Substitutions in a minibinder against Frankia casuarinae ribosome maturation factor RimM

Target: MAEEIVVGRIGRPHGIRGEVTIEIRTDVPHRRFVVGAVLGREGGGTALTVSGAHWHSGRLLLHFRGVDDRGAAEALRGVLLTIDADQAGSPLDDADGDGEAVEMWWDRDLVGLRAVTTAGMLLGHVTDIIHSPAGDLLAIGGPDGGEHLVPFVRDIVPTVDPPAGRIVVDPPPGLLDLD

Starting binder: SFRELYEALLNSGMSTLEVREVLRRMLEEFRRRHPDDPAAVAAMKRRLQIMLGEFWFEMRKRAQ

All structures, and all gains, losses and neutral effects, are computational estimates rather than measurements.

Mutant 1. Introduced into the binder, R to T at position 24 improves predicted binding. Both residues, on helix 2, pack against target L178. Elsewhere, binder Q49 and L52 gain contacts with target L176, while R20 and K45 lose theirs with target D177. The shorter side chain may let the target's C-terminal loop settle differently. This becomes the baseline.

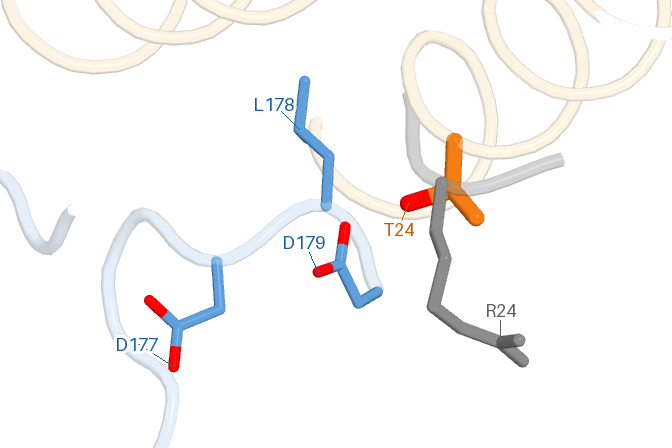
R to T at position 24 near target D177, L178 and D179, with the old side chain gray, the new one orange and target residues blue. In every panel, a dashed line is a polar contact in that particular model; some don't hold up in repeat predictions, and the text doesn't count them.

Mutant 2. With L to Y at position 27 and F to Y at position 57, predicted affinity rises over the baseline. Binder Y27 keeps the contact with target L178 and reaches D179, though binder L23 loses L178. On helix 3, Y57 retains the packing against target A134 through L137, P151 and V153, and adds hydrogen bonds to the backbones of D136 and F152. Tyrosine's hydroxyl plausibly suits this partly polar site, but the pair shares the credit. Both substitutions join the baseline.

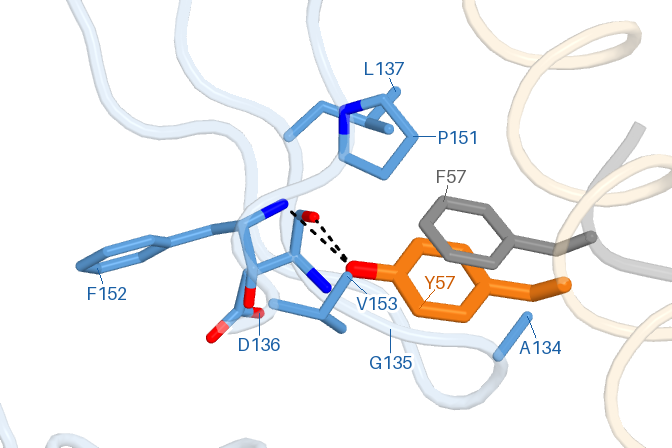
F to Y at position 57, with target A134 through L137 and P151 through V153.

Mutant 3. With R to H at position 60, the modelled association deteriorates. R60 forms salt bridges with target D27 and D155 and packs on V153, whereas histidine holds no lasting contact. It is probably too short and too weakly charged to serve these aspartates. The baseline stands.

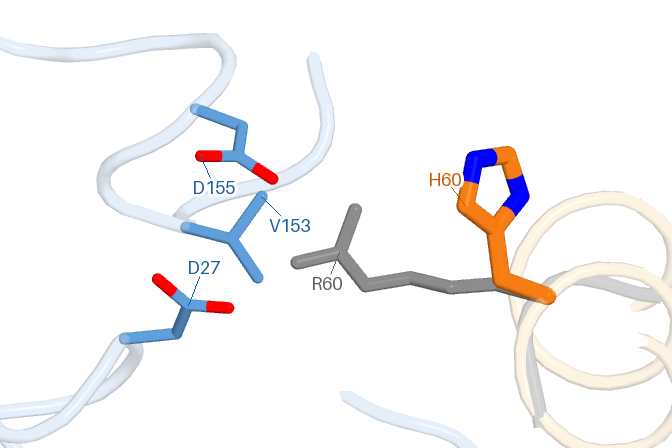
R to H at position 60, with target D27, V153 and D155.

Mutant 4. For R to N at position 20 with Y to L at position 57, predicted affinity is down. N20 keeps the hydrogen bond to the target's G174 backbone and adds others at D177 and D179. L57, however, touches only target A134, G135 and P151 and loses both hydrogen bonds. Losing the ring is a plausible cause, though not an isolated one. Neither substitution is kept.

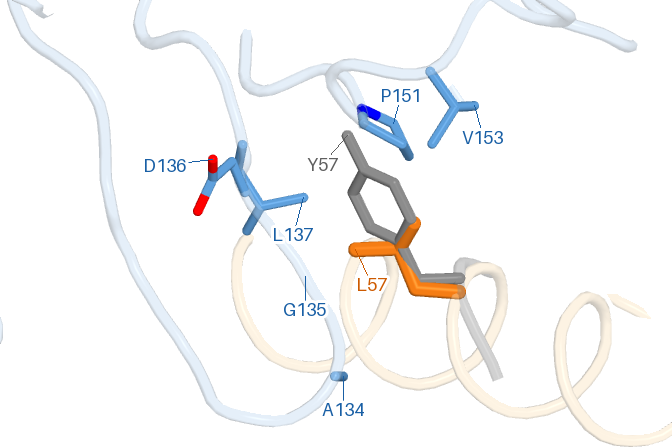
Y to L at position 57, with the old binder laid onto the new pose near target A134 through L137, P151 and V153.

Mutant 5. Given R to K at position 20, the binder is expected to bind about as well as the baseline. Lysine makes the same hydrogen bond to the target's G174 backbone, so either long, positive donor appears adequate. R20 stays.

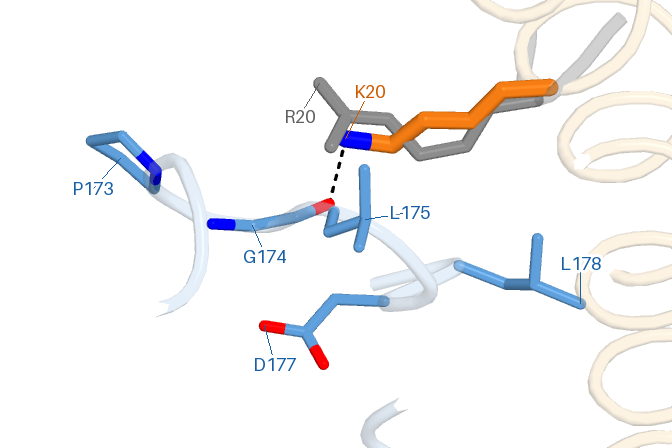
R to K at position 20, with target P173, G174, L175, D177 and L178.

Mutant 6. If we introduce W to L at position 56, we see much looser predicted binding. W56 lies against a hydrophobic patch of target P151, V153, I156 and L175. With leucine, the binder cannot be placed reliably, which suggests that hydrophobicity alone is not enough here. W56 is retained.

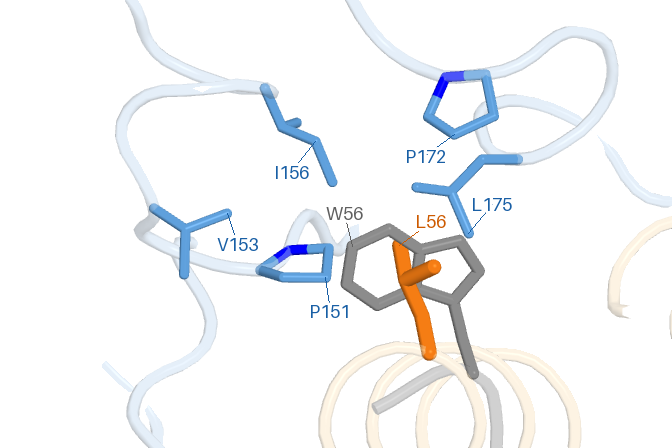
W to L at position 56, with target P151, V153, I156, P172 and L175.

Mutant 7. Introducing W to Y at position 56 greatly impairs predicted binding. Tyrosine still meets target P151, I156 and L175 but misses V153, and binder Q49 moves its backbone hydrogen bond from target L176 to E147. The patch seems to need the breadth of tryptophan's two rings. The baseline is unchanged.

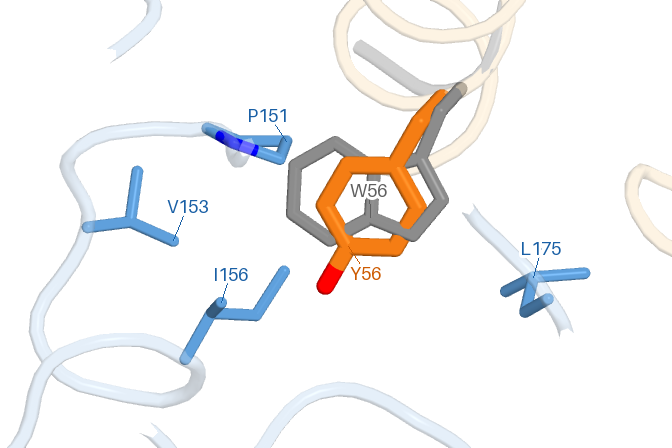
W to Y at position 56, with target P151, V153, I156 and L175.

Mutant 8. With R to Q at position 20 and R to Y at position 46, computed affinity falls far below the baseline. The binder adopts another pose, in which neither new residue holds the target. Gone are the R20 bond to target G174, the R46 salt bridges to D128 and E147, and its packing on I130. Neutral tyrosine cannot replace that charge pairing, although either substitution could contribute. Both are dropped.

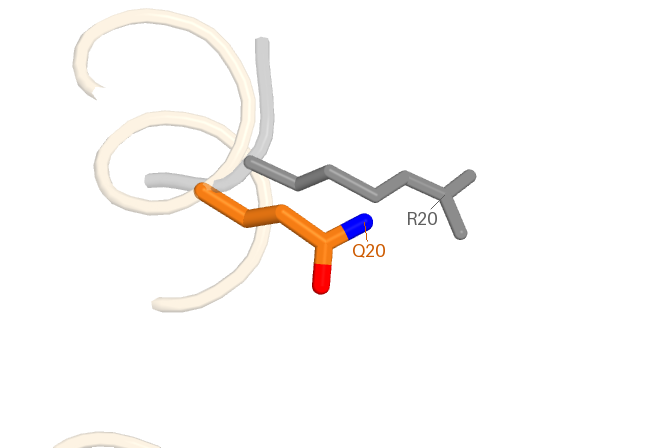
R to Q at position 20, with the old binder laid onto the new pose and no target residue close enough to draw.

Mutant 9. With L to E at position 52 and W to Q at position 56, the modelled association deteriorates sharply. The binder sits differently, and neither residue keeps a stable contact. Polar side chains presumably fit poorly against target L176 and the P151 patch. Given the other results at position 56, losing tryptophan could suffice to explain this. The baseline stands.

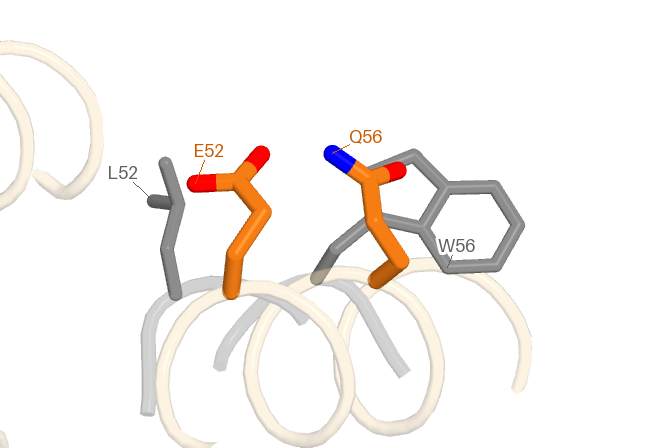
L to E at position 52 and W to Q at position 56, with the old binder laid onto the new pose and no target residue within drawing range.

Mutant 10. For R to I at position 20 with R to D at position 60, predicted affinity is far down. I20 packs on target G174, but its side chain cannot donate a hydrogen bond. D60 loses all of the arginine's contacts and is probably repelled by target D27 and D155. Binder W56 also loses target L175. Neither substitution is carried forward.

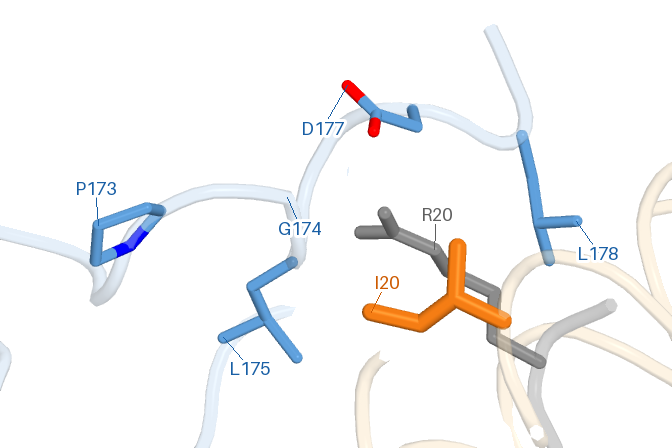
R to I at position 20, with target P173, G174, L175, D177 and L178.

Mutant 11. Given T to A at position 24, the binder will likely bind no differently, by prediction. In the baseline, threonine only grazes target D177 and L178, while alanine packs on L178. The earlier gain here may therefore reflect removing arginine more than adding threonine. T24 stays.

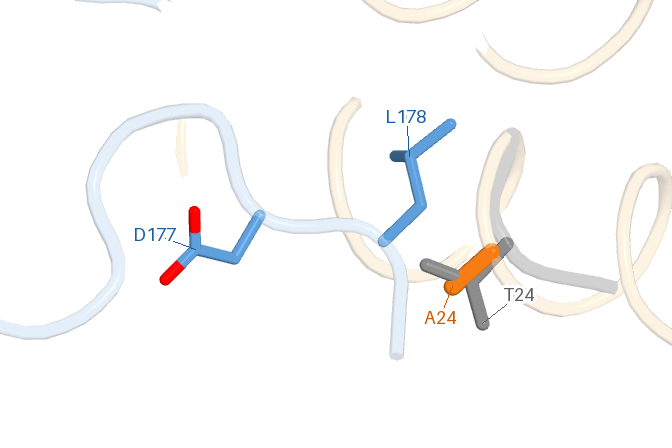
T to A at position 24, with target D177 and L178.

Mutant 12. If we introduce L to Y at position 52 and R to Q at position 60, predicted binding is much looser. Y52 packs on target L175 instead of L176, binder Q49 also loses L176, and Y27 loses L178. Q60 keeps none of the arginine's contacts. A displaced target loop and the missing charge may both matter. The baseline is kept.

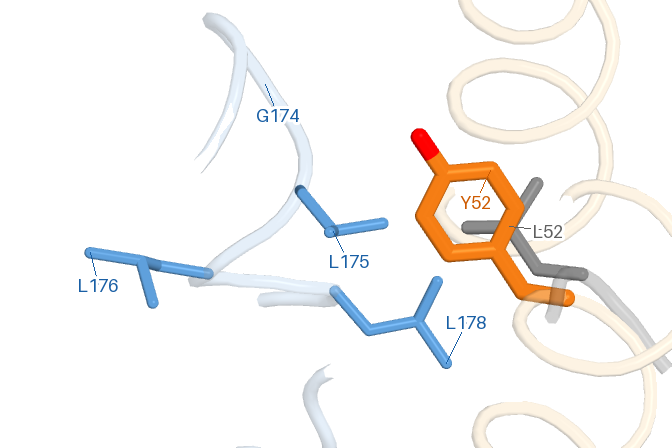
L to Y at position 52, with target G174, L175, L176 and L178.

Mutant 13. Introduced together, Q to I at position 49 and L to V at position 52 severely impair predicted binding. In the baseline, Q49 packs on target L149 and L178 and bonds to the backbone of L176, whose side chain L52 touches. The mutant yields no trustworthy complex. Isoleucine lacks the amide, valine has less reach, and both favor helices less, so several causes are possible. Both are discarded.

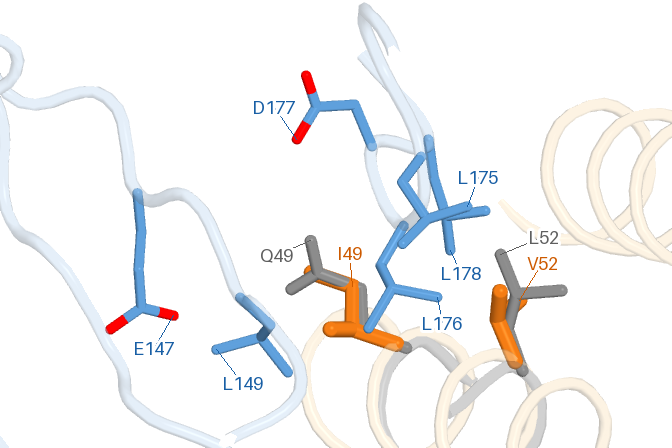
Q to I at position 49 and L to V at position 52, laid onto the earlier pose near target E147, L149 and L175 through L178.

Mutant 14. With Y to L at position 27, predicted affinity decreases relative to the baseline. Leucine keeps target L178 but loses D179, and binder L23 regaining L178 evidently does not compensate. This reversion shows that Y27 contributes in its own right, perhaps through its longer reach. It is retained.

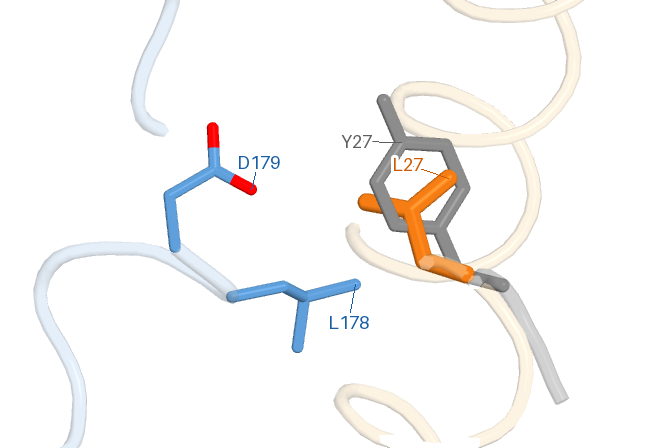
Y to L at position 27, with target L178 and D179.

Mutant 15. With I to Y at position 50 and R to H at position 60, the modelled association deteriorates greatly. Y50 keeps target I130 and L137 and adds S132, but binder R46 loses I130, and Q49 and L52 lose L176. H60 only brushes target D155. Histidine alone cost less, suggesting that the bulky tyrosine adds to the damage. The baseline stands.

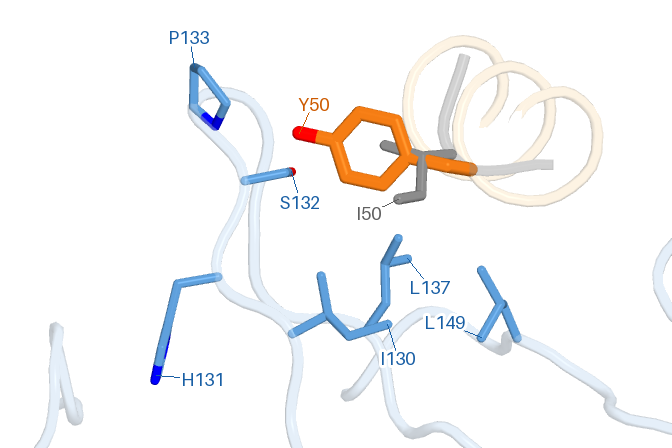
I to Y at position 50, with target I130 through P133, L137 and L149.

Mutant 16. For E to N at position 28 with I to S at position 50, predicted affinity is sharply down. No dependable pose emerges. Binder E28 has no regular target contact, whereas I50 covers target I130 and L137. Losing that packing to a small, polar serine is the likelier cause, although asparagine could also weaken helix 2. Neither is kept.

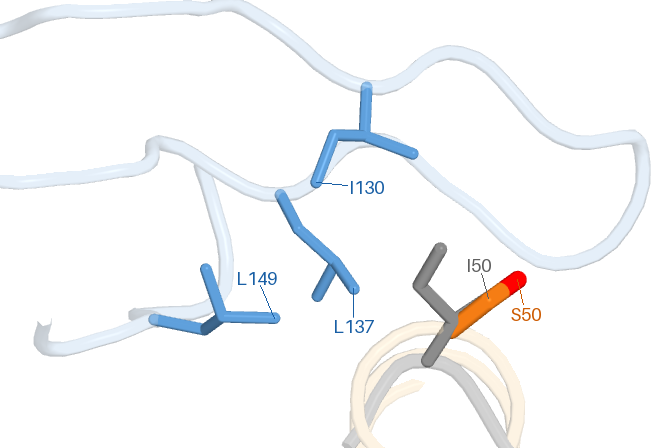
I to S at position 50, laid onto the earlier pose near target I130, L137 and L149.

The best design is mutant 2, carrying T24, Y27 and Y57. Its modelled interface is confident, and it is predicted to bind far better than the starting binder.

Final binder: SFRELYEALLNSGMSTLEVREVLTRMYEEFRRRHPDDPAAVAAMKRRLQIMLGEFWYEMRKRAQ

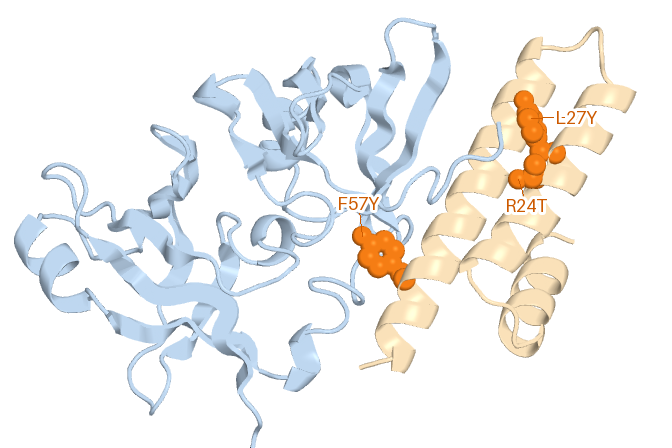
The final complex, with the target pale blue, the binder pale orange and side chains that differ from the start as orange spheres.

The predictions favor a hydrophobic center on helix 3, flanked by positive charges. Binder position 56 needs tryptophan over target P151, V153, I156 and L175. Position 57 suits tyrosine, which combines packing with backbone hydrogen bonds. Arginine at position 60 pairs with target D27 and D155. The models also favor R46 beside target D128 and E147, I50 on I130 and L137, and Q49 and L52 against L176, although these four were changed only in combinations.

On helix 2, the predictions favor tyrosine at position 27 against target L178 and D179, a small residue at position 24, and arginine or lysine at position 20 for the G174 backbone. They argue against shrinking W56 or removing the charge at position 60 and, less firmly, against neutralizing R46 or putting polar or bulky residues at positions 50 and 52.